Shaping a Minibinder Against a Bacterial DUF4926 Protein

An isoleucine ends the target chain, in a loop beside strands that display valine, methionine and leucine side chains between charged neighbours. This surface is the binding site on a bacterial DUF4926 domain-containing protein.

The target sequence is: MDFRLLDVVRLEVNVPDEGLVKGAMGTIVHEFFVPDIAYEVEFADSQGRTTAQLTLLPSQLSLLARI

The starting binder, a helical protein of 94 residues, is: SAKDLTEEELREVKEAFLNLAEKLAQKPKYPQWAEAYDQIEAMDDLLAVEVIFMLYRKNREKFESILKYLEEEGDEEVVEILKGVMELIEKYPN

Predicted complex (target, then binder):
């Protein structure tokens, strides 16, 4: 499953070390291809403030919306 | 935050965005907006508006480029629809 910069995505796993739960919404902010495809995802709270930014695998994400 | 909006306000934002997406999807340059329409329409209103806010706030440059394109094409109707959506979202700060 491929994602693109600025896609709005949903987290499909818990990430307890970051205080993130399945269903958290974020935005793709960077793409990595080496050694494997991965994405930097920025998560925000209800006030729009960044609460976490971390590298995730495509299998940990699903697409919510793209324009 | 979308969680602070009333049900009526959420519906207003969602419907304004869907109207914009429908119009943009009819343009040869922006057929991908048909999928965006379908994605947002399928969401409940709160999720839809949360996603709309995130799309807009992370893609302001893209929305400005669309506005410029529509202005150059002379499509006054869709220009006003797009400006209306942008103004509506900006009314609700983060």
């Amino acid at each position: 499953m491929d994602f693109r910069l600025l896609d709005v995505v949903r987290l499909e796993v818990n990430v307890p070390d970051e205080g993130l739960v399945k269903g958290a919404m974020g935005t793709i902010v960077h793409e990595f291809f080496v050694p494997d495809i991965a994405y930097e995802v920025e998560f925000a709270d209800s006030q729009g403030r960044t609460t976490a930014q971390l590298t995730l695998l495509p299998s940990q994400l699903s697409l919510l919306a793209r324009i | 935050s979308a969680k602070d909006l009333t049900e009526e306000e959420l519906r207003e934002v969602k419907e304004a965005f869907l109207n914009l997406a429908e119009k943009l999807a009819q343009k040869p340059k922006y057929p991908q907006w048909a999928e965006a329409y379908d994605q947002i329409e399928a969401m409940d209103d709160l999720l839809a508006v949360e996603v709309i806010f995130m799309l807009y706030r992370k893609n302001r440059e893209k929305f400005e480029s669309i506005l410029k394109y529509l202005e150059e094409e002379g499509d006054e109707e869709v220009v006003e629809i797009l400006k209306g959506v942008m103004e509506l979202i900006e009314k609700y700060p983060n």

Every structure and effect described here is computed rather than measured, resting on a model's assessment of the predicted interface. At the start, binder W33, L55, N59, K62 and F63 surround the terminal isoleucine, target I67, while binder V51, M54 and L55 cover target V8. Each trial mutates the best binder so far, called the baseline.

Trial 1 makes K58→L/N94→Q, and the predicted hold on the target is looser than the baseline's. On binder helix 3, leucine keeps the lysine's contact with target T27 but cannot form its salt bridge to target E42. The binder's terminal residue 94 remains peripheral, so the lost charge pair is the likelier cause.

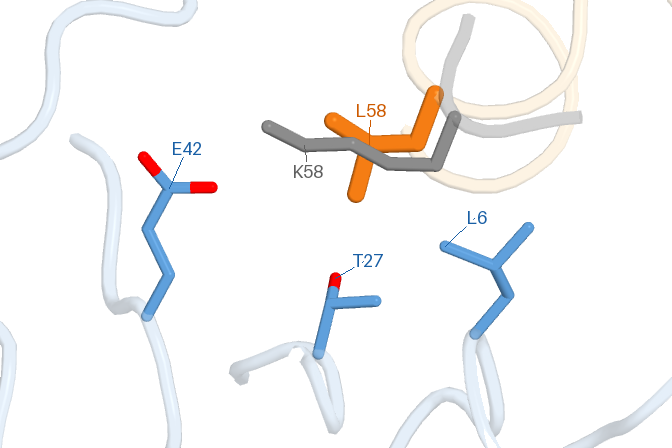
K58→L is shown with the old side chain in gray, the new one in orange, and target L6, T27 and E42 in blue. The close-ups each come from a single predicted structure, whose polar contacts are dashed; the description keeps to bonds found in a majority of the models.

In trial 2, the model suggests that S1→I/W33→I leaves affinity far lower. Binder residue 1 still hydrogen-bonds to target S46, and residue 33, on helix 2, still meets target I67. However, binder Q39 and V51 lose their contacts with target R66 and V8. The bulky tryptophan may help seat the surrounding interface.

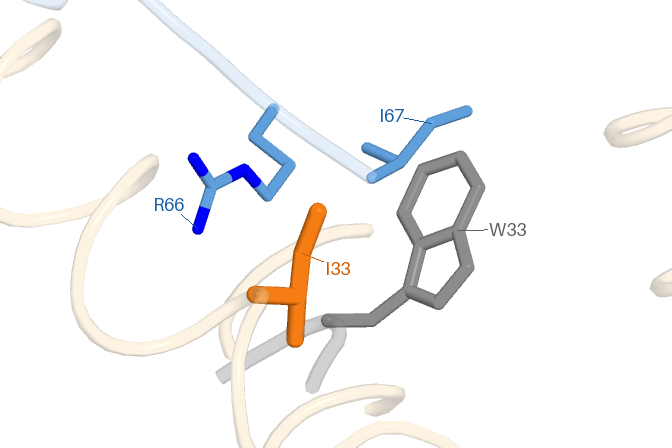
W33→I is shown beside target R66 and I67.

For Q39→N/N59→Q, trial 3, the model expects binding to rise. The shorter amide at 39, on helix 2, moves its hydrogen bond from the backbone of target R66 to that of L64. The longer amide at 59, on helix 3, stays against target L6 and I67 and adds a hydrogen bond to the L6 backbone. Better reach may explain the gain, though neither mutation is tested alone. Both enter the baseline.

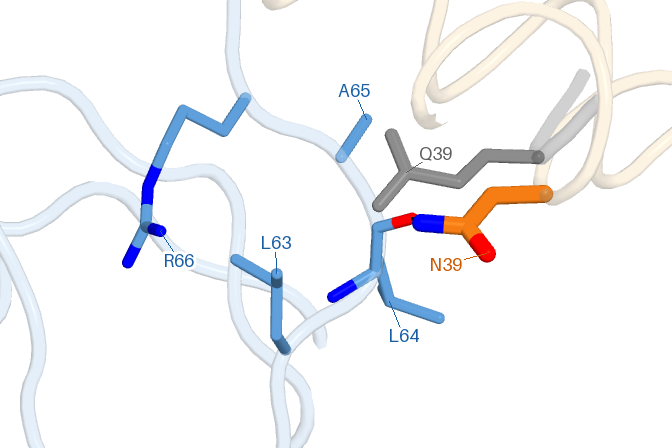
Q39→N is shown with target L63, L64, A65 and R66.

Trial 4, W33→F/M54→H/K62→Y, gives a much looser predicted hold. Both new aromatic rings at 33 and 62 meet target I67, but the lysine's hydrogen bond to its backbone disappears. On helix 3, histidine 54 keeps target V8 and M25 but loses G26, and binder V51 leaves target V8. A polar ring may fit this nonpolar patch less well than flexible methionine.

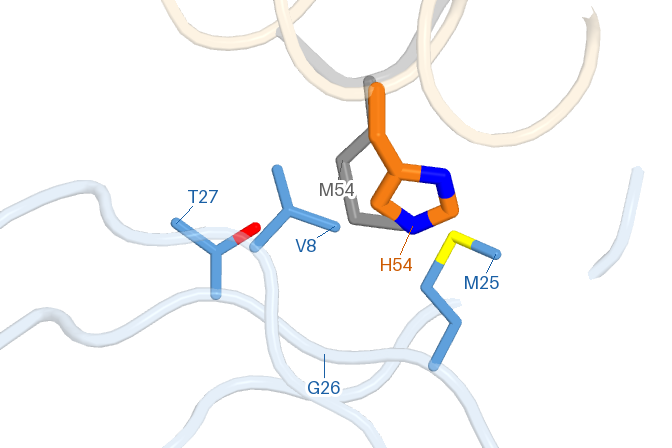
M54→H is shown against target V8, M25, G26 and T27.

In trial 5, W33→Y/K62→W leaves modelled affinity far below the baseline. Both replacements contact target I67, but residue 62 again loses its hydrogen bond. Either mutation could be responsible, and simply placing aromatic rings around this isoleucine appears insufficient.

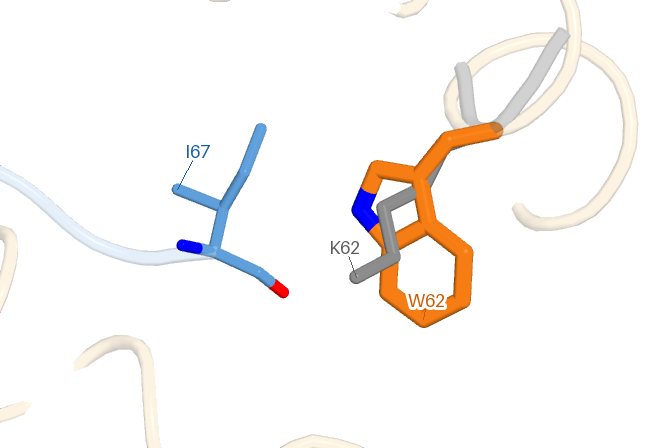
K62→W is shown next to target I67.

With E50→I/Q59→F in trial 6, binding is expected to fall sharply. In the baseline, binder E50 lies against target M25, and binder Q59 hydrogen-bonds to the backbone of target L6. A phenylalanine side chain cannot make that bond, but the model cannot place this variant reliably, so its contacts offer no explanation.

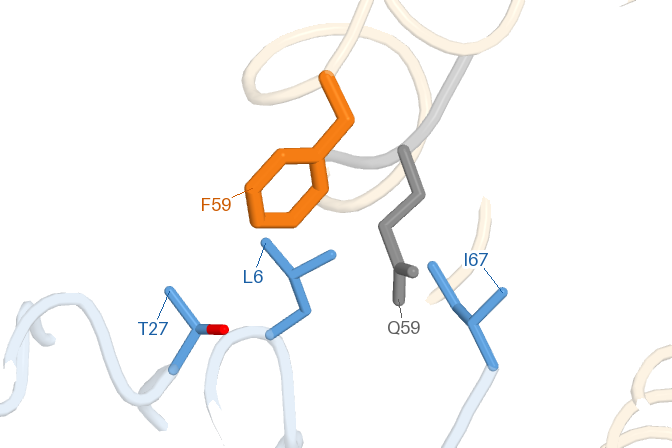
Q59→F is shown with target L6, T27 and I67.

Trial 7 introduces A36→L/M43→H/M54→H, and the computed grip is far weaker. Leucine 36 on helix 2 meets target A65 and I67, loop histidine 43 hydrogen-bonds to the backbone of target L64, and histidine 54 bonds to target T27. Yet binder S1, V51 and L55 lose contact with target S46, V8 and A65, respectively. The new polar bonds seem not to repay the disturbed packing.

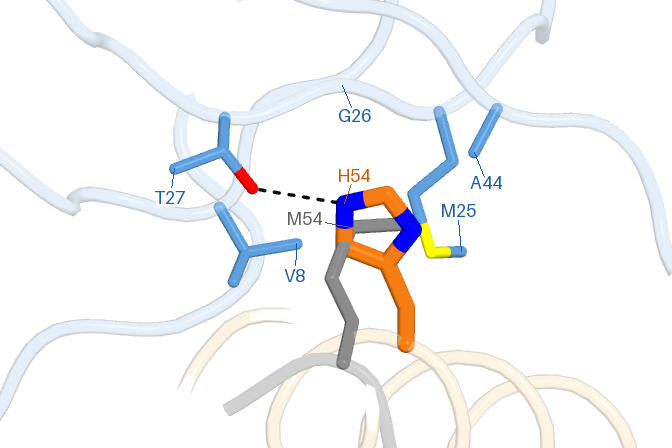
M54→H is shown among target V8, M25, G26, T27 and A44.

The model suggests that trial 8, S1→N/K58→A, lowers affinity. Asparagine gains a hydrogen bond to target S46, but alanine gives up the salt bridge to target E42 and only grazes L6 and T27. As in trial 1, the missing positive charge is the probable cost.

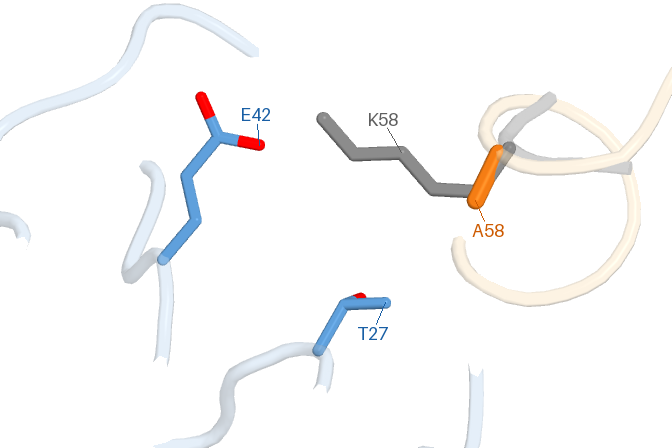
K58→A is shown near target T27 and E42.

For Q32→E/Q59→R, trial 9, the model expects binding to fall. Residue 32 loses its hydrogen bond to the backbone of target I67, and residue 59 loses its bond to target L6, although both stay in contact. Neutral amides may suit these backbone groups better than charged side chains do.

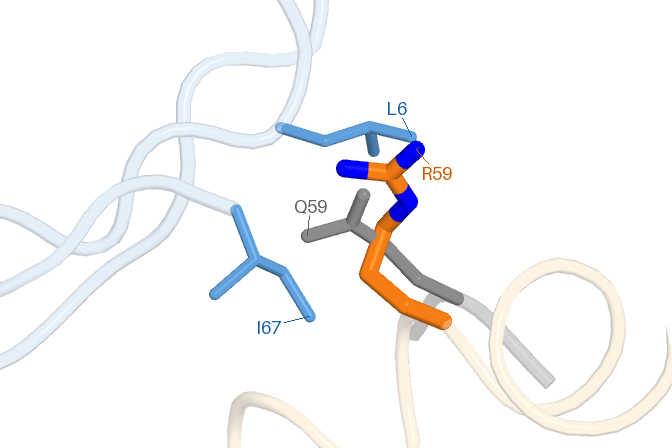
Q59→R is shown with target L6 and I67.

Trial 10 makes L47→E/L82→A, and the predicted hold is firmer. Binder L47, on helix 3, has no lasting target contact, whereas glutamate forms a salt bridge with target R10 and rests against M25. Binder position 82, on helix 4, stays off the interface, so the new charge pair is the likelier source of the gain. Both mutations are carried forward.

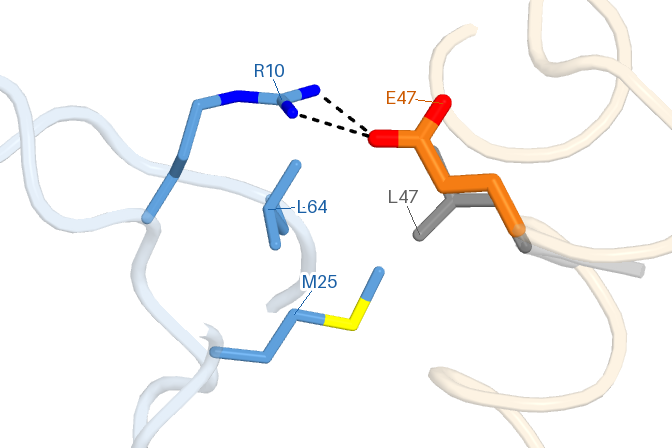
L47→E is shown with target R10, M25 and L64.

In trial 11, M43→L/V85→A/P93→M leaves modelled affinity higher than before. Leucine 43 only brushes target R10 and L64, where methionine lay against L64. On helix 4, residue 85 makes no lasting target contact and methionine 93 skims target S46. Binder N39 trades its hydrogen bond for packing against target L64 and A65, while binder S1 and Q32 lose contacts. These shifts do not clearly explain the gain. All three mutations join the baseline.

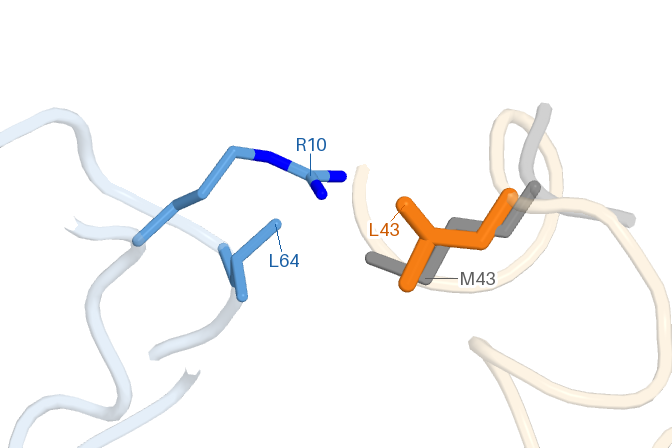
M43→L is shown beside target R10 and L64.

Binding is expected to drop with E35→D/R57→E in trial 12. Binder R57, on helix 3, hydrogen-bonds to the backbone of target S46 and lies against G48. Glutamate cannot donate such a bond and scarcely reaches G48. Binder residue 35 loses only faint contacts, which points toward the arginine as the larger loss.

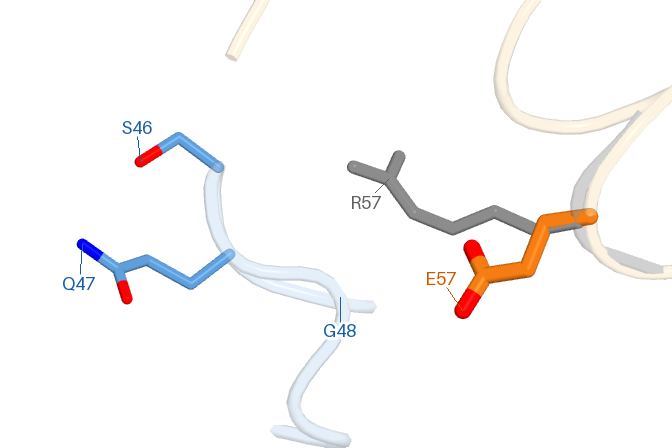
R57→E is shown with target S46, Q47 and G48.

Trial 13, S1→Y/N39→K, loosens the predicted hold. Tyrosine gains packing against target S46 and Q47 and a hydrogen bond to the latter, but lysine 39 abandons target L64 and A65 for L63. A compact side chain at 39 may fit this strand better.

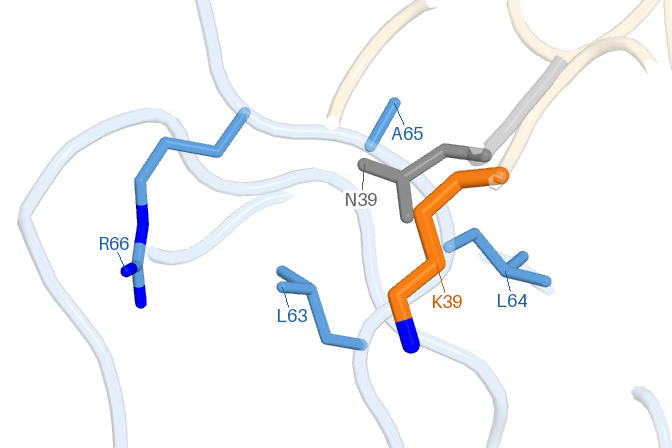
N39→K is shown alongside target L63, L64, A65 and R66.

In trial 14, the model puts affinity lower for R57→T/K58→R. Arginine 58 preserves the salt bridge to target E42 and adds packing there and at T27, while the short threonine 57 loses the target's S46–G48 loop. That loss plausibly dominates, although arginine at 58 is not tested alone.

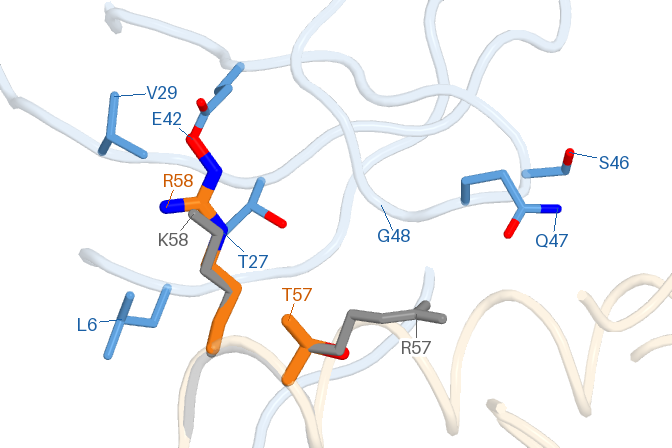
R57→T and K58→R are shown with target T27, E42, S46 and G48.

For K62→I/N94→H, trial 15, the model expects binding to hold about level, and the baseline stays. Isoleucine loses the hydrogen bond and most of the contact with target I67, while residue 94 remains marginal. The lysine's bond therefore seems dispensable here, which shifts suspicion in trials 4 and 5 toward the other mutations or the bulk of a ring at 62.

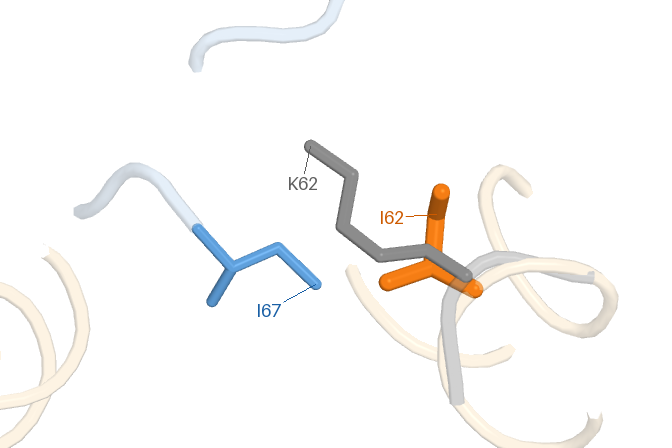
K62→I is shown beside target I67.

Trial 16 makes R57→L/K62→Y, and the computed hold is looser. This time tyrosine 62 keeps both the packing and the backbone hydrogen bond at target I67. Leucine 57 loses the bond to target S46, and binder E47 slips off target M25. Removal of the arginine is again a plausible cause.

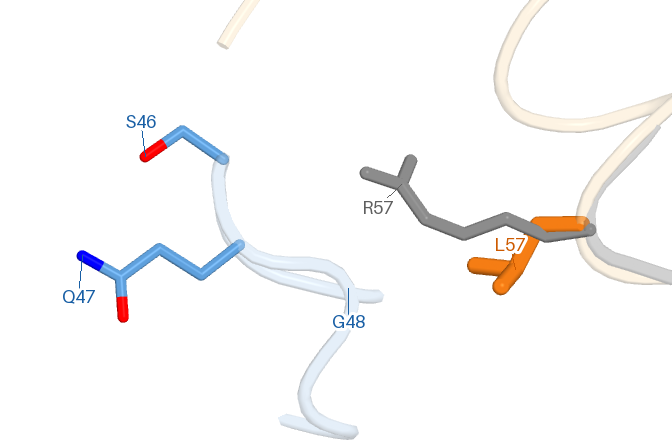
R57→L is shown near target S46, Q47 and G48.

The best design comes from trial 11 and carries Q39→N/M43→L/L47→E/N59→Q/L82→A/V85→A/P93→M. Its interface is modelled with confidence, and it is predicted to bind far better than the starting design.

Its sequence is: SAKDLTEEELREVKEAFLNLAEKLAQKPKYPQWAEAYDNIEALDDLEAVEVIFMLYRKQREKFESILKYLEEEGDEEVVEIAKGAMELIEKYMN

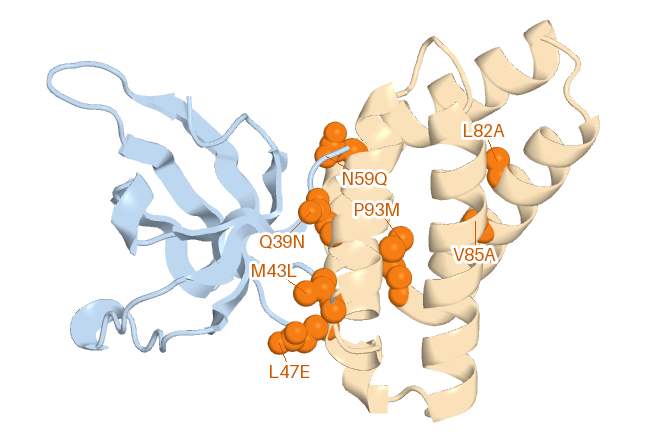
The final complex is shown with the target in pale blue, the binder in pale orange, and side chains that differ from the start as orange spheres.

Against this target, the predictions favor a nonpolar centre bordered by matched polar groups. Binder V51, M54 and L55 cover the patch around target V8 and M25, while binder W33, L55, Q59, K62 and F63 enclose target I67. At the border, they favor an acid at binder 47 facing target R10, a positive charge at 58 facing target E42, and arginine at 57 reaching the backbone of target S46. A short amide at 39 and a longer one at 59 are also preferred, although both engage through packing in the final model.

The predictions disfavor replacing binder W33 or R57, removing the charge at 58, and placing histidine at 54, lysine at 39, arginine or phenylalanine at 59, or an aromatic ring at 62. Because every trial combines mutations, each of these single-position preferences remains an inference.